The target is a bacterial GIY-YIG domain-containing protein.

Target sequence: MFYYTYILLSLKNNSFYIGFTSDLRKRVKQHNSGKSLATKPFRPYKLIFYEAFLNRIDAKKREVYLKSGYGKKTINKLLSKYFCS

Starting nanobody, numbered sequentially along the chain: QVQLQESGGGLVQAGGSLRLSCTTSGFTSSIIVMSWFRQAPGEEREFVGAIDNRDGETYYADSVKGRFTISRDNAKNTFYLQMNSLKTEDTAVYYCAAFAREGDSDDSLILLRYWGQGTQVTVSS

Structure prediction before any mutation:
């Protein structure tokens, strides 16, 4: 069973949302249906990146890192061609 | 200089159709997302829909889903909002907005939203 760290792009305000889940398809649907208070006001979202880990703690640590100030630089590198081309 | 210009607004009867255009110029890299918003007098600006310019996937607010369609013509640098089965509550100033990269890329990624000036759509009963 995999655990996922993922990035959503708000198509409403173009902000990023970073999350962690064991069921990526279900969680993205929950965000877009308004079941999360943090994301409800800025729907709709597009899933633009995810990573899969066998260990839950590794996925959670990755989420914490991507939310940090250094995480912004990592996101820029991970998605550089998506944003540039 | 980046520019967005909406056109195609006007007066239309309820049940009618109208196509808005958003012509773009001056972008140094591809637009990532093109969005349509609308604002009625005394109300907050409302998201209408968007197209991800990378893969062509479209997204719509519930209030317009099934009636409005976003498309693009890359040869003309133009995005469209086709509005069908119009209702009086669709009356608003319609804006296009581009989410795009600006400036030097290698050391810092600057992503900005650029706005058009808007076009009036009035739906009469």
């Amino acid at each position: 069973m995999f655990y996922y760290t993922y990035i959503l792009l708000s198509l409403k305000n173009n902000s990023f949302y970073i999350g962690f889940t064991s069921d990526l398809r279900k969680r993205v649907k929950q965000h877009n249906s308004g079941k999360s208070l943090a994301t409800k006001p800025f729907r709709p979202y597009k899933l633009i990146f995810y990573e899969a880990f066998l260990n839950r703690i590794d996925a959670k640590k990755r989420e914490v890192y991507l939310k940090s100030g250094y995480g912004k630089k990592t996101i820029n590198k991970l998605l550089s061609k998506y944003f540039c081309s | 200089q980046v520019q967005l210009q909406e056109s195609g607004g006007g007066l239309v009867q309820a049940g009618g159709s109208l196509r808005l255009s958003c012509t773009t110029s001056g972008f140094t890299s591809s637009i990532i997302v093109m969005s349509w918003f609308r604002q009625a007098p005394g109300e907050e600006r409302e998201f209408v829909g968007a197209i991800d310019n990378r893969d062509g996937e479209t997204y719509y607010a519930d209030s317009v889903k099934g009636r409005f369609t976003i498309s693009r013509d890359n040869a003309k640098n133009t995005f469209y909002l086709q509005m069908n089965s119009l209702k009086t509550e669709d009356t608003a100033v319609y804006y296009c907005a581009a989410f795009a990269r600006e400036g030097d890329s290698d050391d810092s990624l600057i992503l900005l939203r650029y706005w058009g000036q808007g076009t009036q759509v009035t739906v009469s009963s």

Nothing here rests on a binding measurement: every structure and outcome is predicted.

## Step 1: Positions 54 and 109

Problem: Does putting phenylalanine in place of the binder's Arg54 and isoleucine in place of Leu109 hurt binding?

Solution: No, it is predicted to help. In CDR2, Phe54 still rests against target Tyr82, giving up arginine's hydrogen bond to that backbone and its contact with Ser85. In CDR3, Ile109 keeps target Asn76 and Phe83 and adds Ser80. Aromatic packing or isoleucine's different branching could explain the gain. This design becomes the reference, on which further mutations are made.

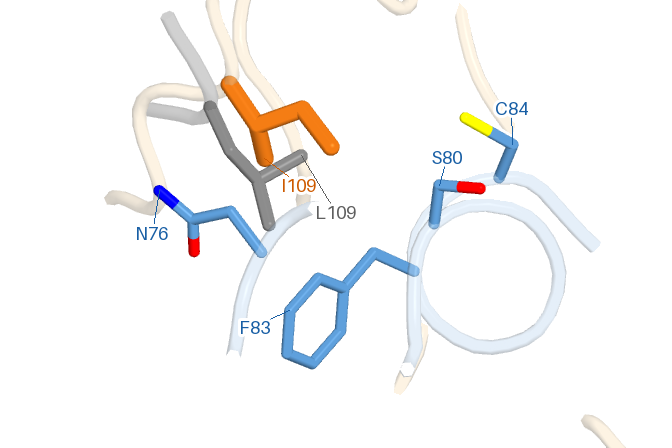
Isoleucine (orange) in place of Leu109 (gray), with target Asn76, Ser80, Phe83 and Cys84 in blue. Each close-up shows one of several predicted models, with close polar atoms joined by dashes; the text goes by what most predictions agree on, which may be fewer bonds.

## Step 2: Positions 101 and 113

Problem: Do leucine in place of Arg101 and histidine in place of Arg113 affect binding?

Solution: They seem to: predicted binding weakens sharply. In the reference, Arg101 touches target Cys84, while Arg113 hydrogen-bonds to target Asn14 and the backbones of Lys12 and Asn13. Histidine may lack that reach, but the variant cannot be placed reliably.

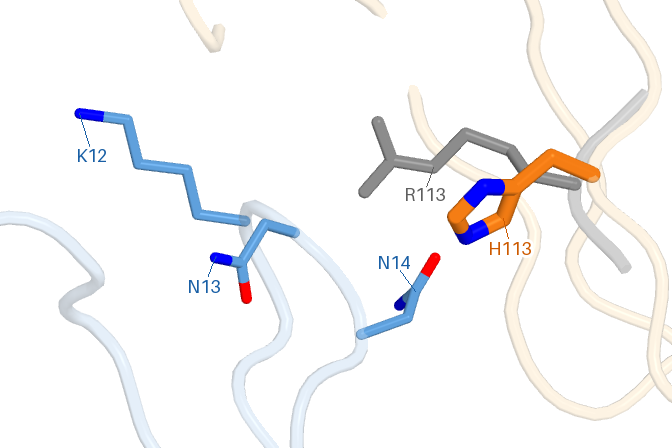
Histidine in place of Arg113, overlaid on the reference pose near target Lys12, Asn13 and Asn14.

## Step 3: Positions 32 and 101

Problem: In your view, does leucine in place of both Ile32 and Arg101 make the binder stick better?

Solution: No, modelled binding is far worse. Ile32, in CDR1, lies against target Tyr82 and Phe83, next to Arg101's partner, Cys84. Leucine may be the wrong shape at either site; with no dependable structure, we cannot tell.

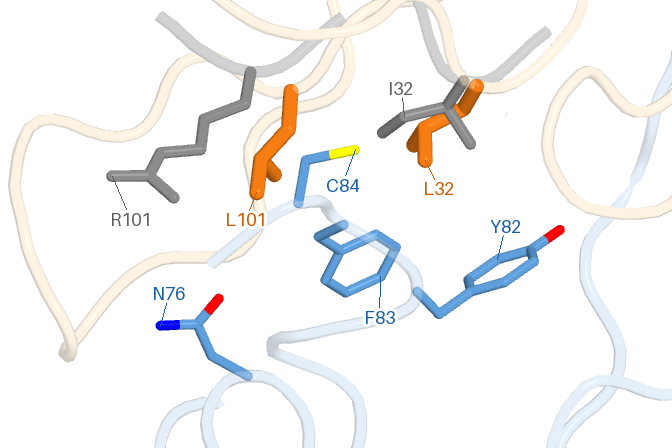
Leucines in place of Ile32 and Arg101, near target Tyr82, Phe83 and Cys84.

## Step 4: Positions 109 and 113

Problem: Would glutamine in place of Ile109 and glutamate in place of Arg113 hurt the binder's grip?

Solution: Yes, the predicted grip weakens greatly, and the binder's placement is uncertain. Glutamine brings a polar amide where isoleucine met target Phe83, and glutamate cannot donate arginine's hydrogen bonds to the target backbone. Either could be responsible.

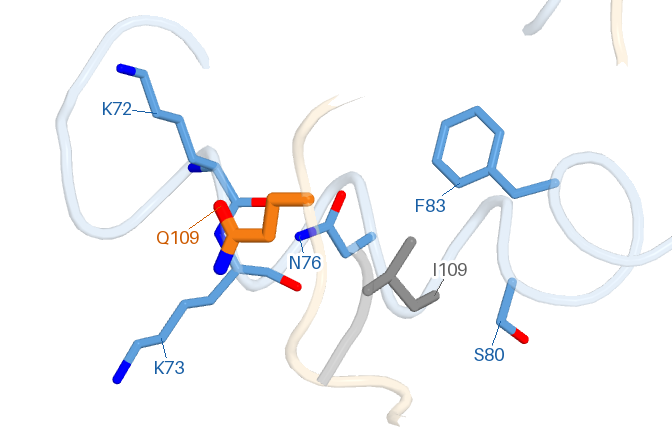
Glutamine in place of Ile109, overlaid on the reference pose near target Asn76, Ser80 and Phe83.

## Step 5: Positions 99 and 109

Problem: What would you expect from tyrosine in place of Phe99 and leucine in place of Ile109?

Solution: Expect much weaker binding, with no trustworthy model of the complex. The starting design accommodated Leu109, so suspicion falls on tyrosine. Its hydroxyl may not fit where Phe99, in CDR3, meets target Leu9 and Asn14.

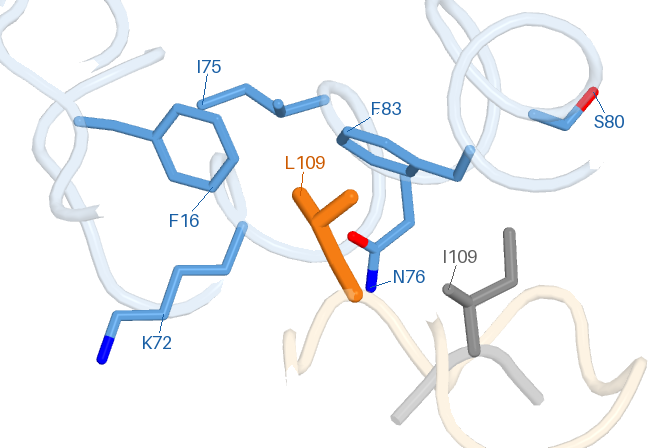
Leucine in place of Ile109, overlaid on the reference pose near target Asn76, Ser80 and Phe83.

## Step 6: Positions 35 and 101

Problem: Which way does affinity move with arginine in place of Ser35 and serine in place of Arg101?

Solution: Steeply downward, in the prediction. Ser35 only grazes target Leu11, and a bulky arginine may crowd that spot. Ser101 may be too short to reach target Cys84. No clear binding arrangement emerges to check either idea.

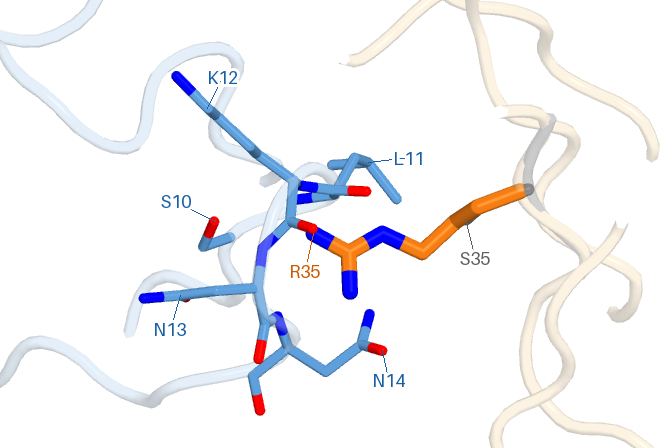
Arginine in place of Ser35, overlaid on the reference pose near target Ser10 through Asn14.

## Step 7: Positions 54 and 99

Problem: Do arginine in place of Phe54 and tyrosine in place of Phe99 hurt binding?

Solution: Yes, computed binding suffers badly. Arg54 keeps target Tyr82 and regains Ser85, but Tyr99 loses target Leu9, retaining only Asn14. Binder Leu111 also leaves target Phe16, and Arg113 loses its hydrogen bond to target Asn14. As in step 5, the added hydroxyl is the likely cause.

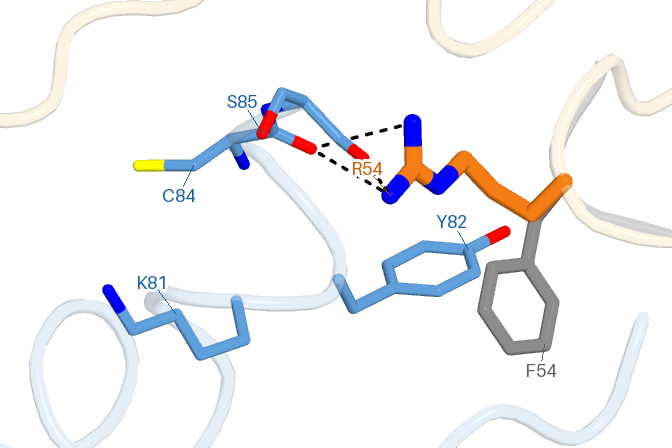
Arginine in place of Phe54, near target Tyr82 and Ser85.

## Step 8: Positions 52 and 54

Problem: Can you tell whether methionine in place of Asp52 and tryptophan in place of Phe54 affect binding?

Solution: They appear to: modelled binding is much weaker. Trp54 preserves the contact with target Tyr82. Met52 touches target Leu11 and Lys46 but lacks aspartate's salt bridge to Lys46 and hydrogen bond to Tyr82. Nonpolar contact seems a poor substitute for these.

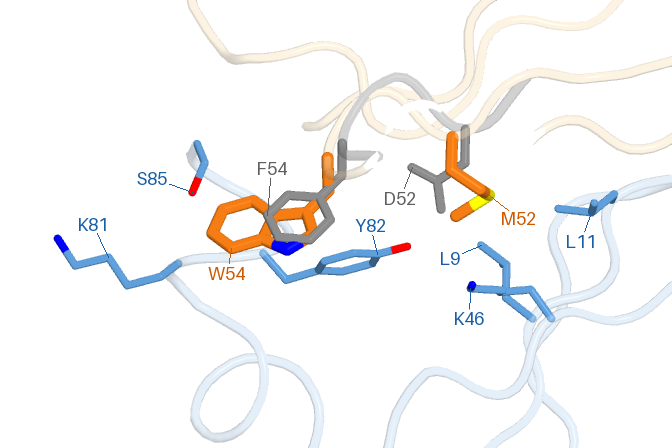
Methionine in place of Asp52 and tryptophan in place of Phe54, near target Leu11, Lys46 and Tyr82.

## Step 9: Positions 33, 106, 108 and 112

Problem: Does the binder stick better with isoleucine in place of Val33, histidine in place of Asp106, asparagine in place of Ser108 and serine in place of Leu112?

Solution: Yes, predicted binding improves, and all four mutations enter the reference. Ile33, one carbon larger, reaches target Leu9 as well as Leu11, and binder Ser30 gains a backbone-to-backbone hydrogen bond with target Ser85. His106 gives up a salt bridge to target Lys81, while positions 108 and 112 make no lasting contact before or after. Fuller hydrophobic packing is a plausible cause, though Ile33 is not tested alone.

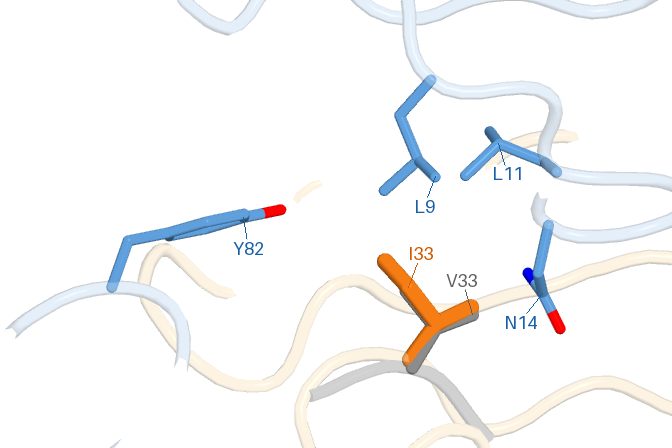
Isoleucine in place of Val33, near target Leu9 and Leu11.

## Step 10: Positions 99, 101, 109 and 113

Problem: Would histidine in place of Phe99, isoleucine in place of Arg101 and tyrosine in place of both Ile109 and Arg113 loosen the grip?

Solution: Yes, the computed grip is far weaker. These CDR3 residues span two target patches: Leu9 to Asn14, and the helix from Asn76 to Cys84. Reshaping both contacts may be too disruptive, but without a credible pose the cause stays open.

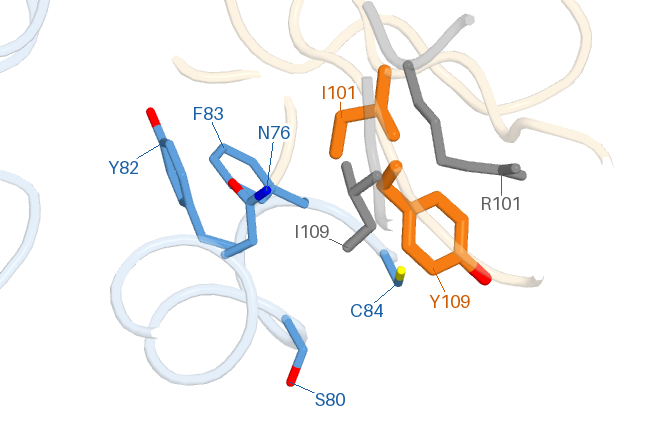
Tyrosine in place of Ile109 and isoleucine in place of Arg101, near target Asn76, Phe83 and Cys84.

## Step 11: Positions 52 and 55

Problem: What would you expect from methionine in place of Asp52 and asparagine in place of Asp55?

Solution: Expect far weaker binding. Both aspartates form salt bridges with target Lys46; Met52 merely touches target Tyr82, and Asn55 holds no stable contact. Binder Tyr59 gains a hydrogen bond to that lysine, but binder Ser29, Ser30 and Leu111 each lose an interaction. Negative charge seems important here.

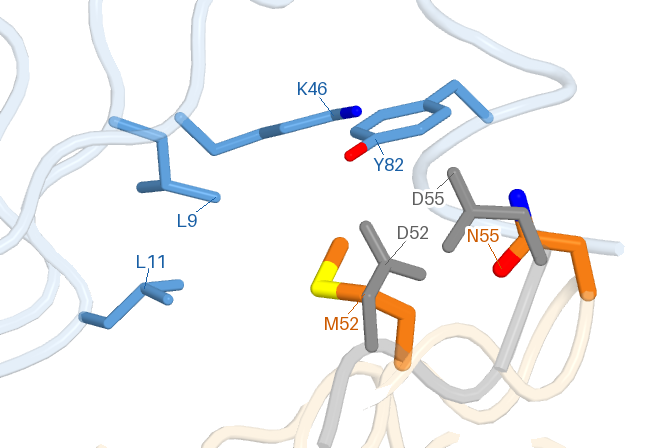
Methionine in place of Asp52 and asparagine in place of Asp55, near target Lys46 and Tyr82.

## Step 12: Positions 52 and 55 revisited

Problem: Where does affinity go with tyrosine in place of Asp52 and asparagine in place of Asp55?

Solution: Predicted affinity falls a long way. The same charges facing target Lys46 disappear, and this time the binder cannot be positioned with confidence. Tyrosine's bulk may add to the difficulty.

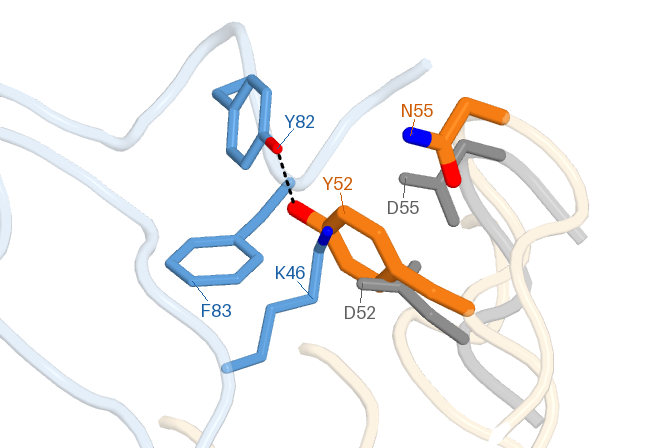
Tyrosine in place of Asp52 and asparagine in place of Asp55, near target Lys46, Tyr82 and Phe83.

## Step 13: Positions 109 and 113

Problem: Does tyrosine in place of both Ile109 and Arg113 hurt binding?

Solution: Yes, the predicted loss is large. Tyr109 keeps target Asn76 and Phe83 but loses Ser80 and Cys84. Tyr113 trades target Lys12 and Asn13 for Asn14. Binder Asp107 picks up target Lys77, while binder Ser29 and Ser30 lose interactions with the target's end. The rigid rings may fit these surfaces less closely.

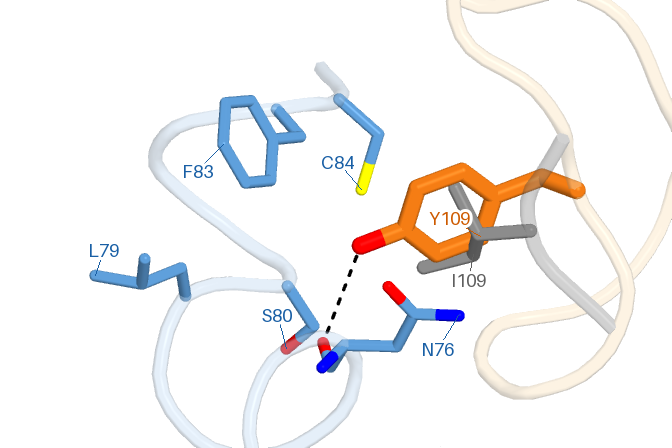
Tyrosine in place of Ile109, near target Asn76, Ser80, Phe83 and Cys84.

## Step 14: Positions 99 and 109

Problem: Do glutamine in place of Phe99 and threonine in place of Ile109 make a difference?

Solution: They seem to: modelled binding weakens greatly, and the binder shifts. Gln99 exchanges the ring's packing for hydrogen bonds to the target backbone at Ser10 and Asn13. Thr109 touches only target Ile75, and framework Phe47 loses target Lys12. New polar bonds apparently cannot repay the lost packing.

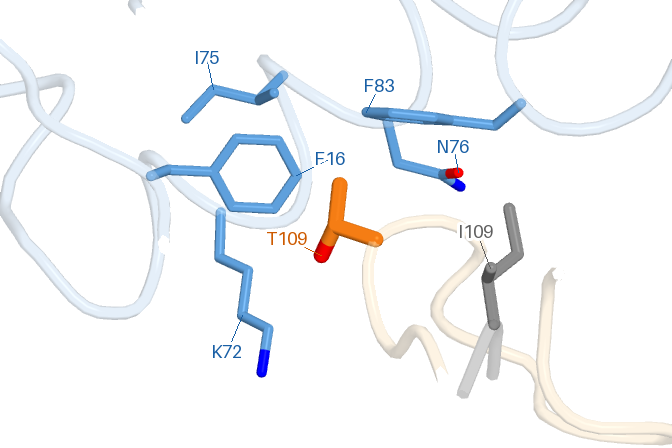
Threonine in place of Ile109, with the reference overlaid on the new pose, near target Ile75, Asn76 and Phe83.

## Step 15: Positions 54 and 109

Problem: Do you think arginine in place of Phe54 and leucine in place of Ile109 make the binder stick better?

Solution: No, predicted binding is worse. Arg54 hydrogen-bonds to the target backbone at Tyr82 and Ser85, but Leu109 loses target Ser80, Cys84 and the hydrogen bond to Asn76. Binder Ser29 and Ser30 also lose interactions. Reversing step 1 supports that pair without separating its members.

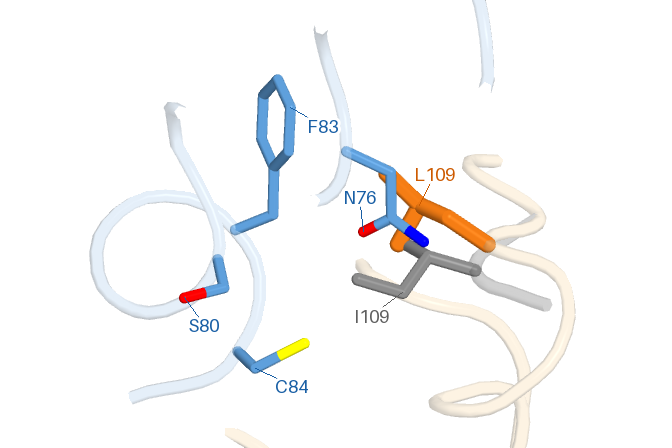
Leucine in place of Ile109, near target Asn76, Ser80, Phe83 and Cys84.

## Step 16: Positions 104 and 105

Problem: Which direction does affinity move with glycine in place of Asp104 and glutamate in place of Ser105?

Solution: Upward, by prediction, and both mutations are kept. Neither position steadily touches the target, before or after. However, binder Asp107 now meets target Lys73 and makes a backbone hydrogen bond to Asn76, as Ile109 loses its own. Binder Tyr59 gains a hydrogen bond to target Lys46. Glycine's flexibility may let CDR3 settle differently, though direct contacts cannot explain the gain.

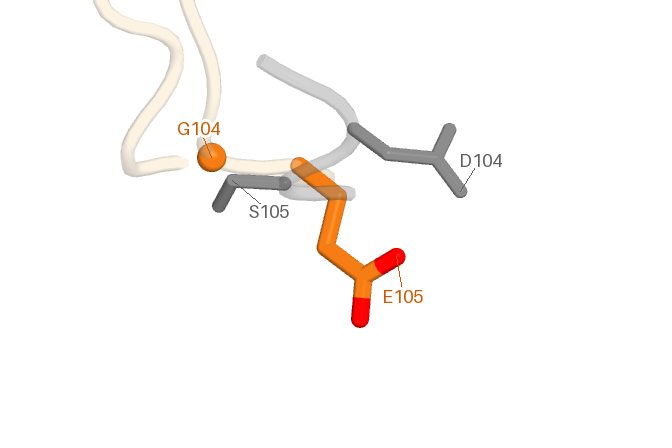
Glycine in place of Asp104 and glutamate in place of Ser105, with the reference overlaid on the new pose and no target residue close enough to draw.

## What this target wants

The best design combines steps 1, 9 and 16 and is predicted to bind far better than the start, with a confidently modelled interface.

Final sequence: QVQLQESGGGLVQAGGSLRLSCTTSGFTSSIIIMSWFRQAPGEEREFVGAIDNFDGETYYADSVKGRFTISRDNAKNTFYLQMNSLKTEDTAVYYCAAFAREGGEHDNIILSRYWGQGTQVTVSS

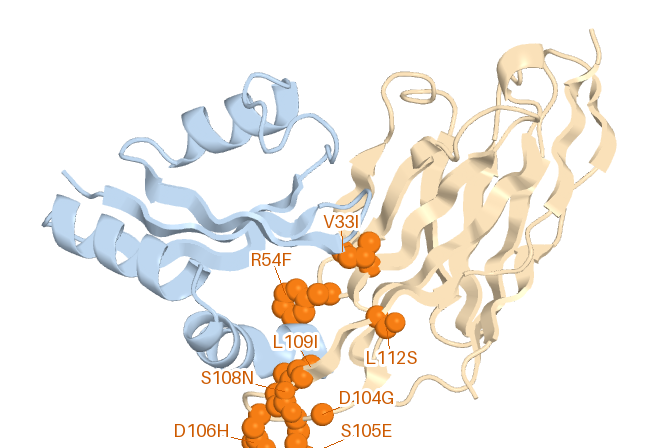
The final complex, with the target pale blue, the binder pale orange and mutated side chains as orange spheres.

The predictions favor closely fitted hydrophobic side chains: Ile32, Phe54, Ile109 and Leu111 around target Tyr82 and Phe83, and Ile33 and Phe99 against target Leu9. They also favor acidic Asp52, Asp55 and Glu57 around target Lys46, Arg113 donating a hydrogen bond to the target's Lys12 backbone, and Arg101 beside target Cys84.

They argue against neutralizing Asp52 and Asp55, adding polarity at 99 or 109, or replacing those arginines. CDR3 positions without lasting contacts appear to offer more freedom. Because every step combines mutations, each single-position preference remains an inference.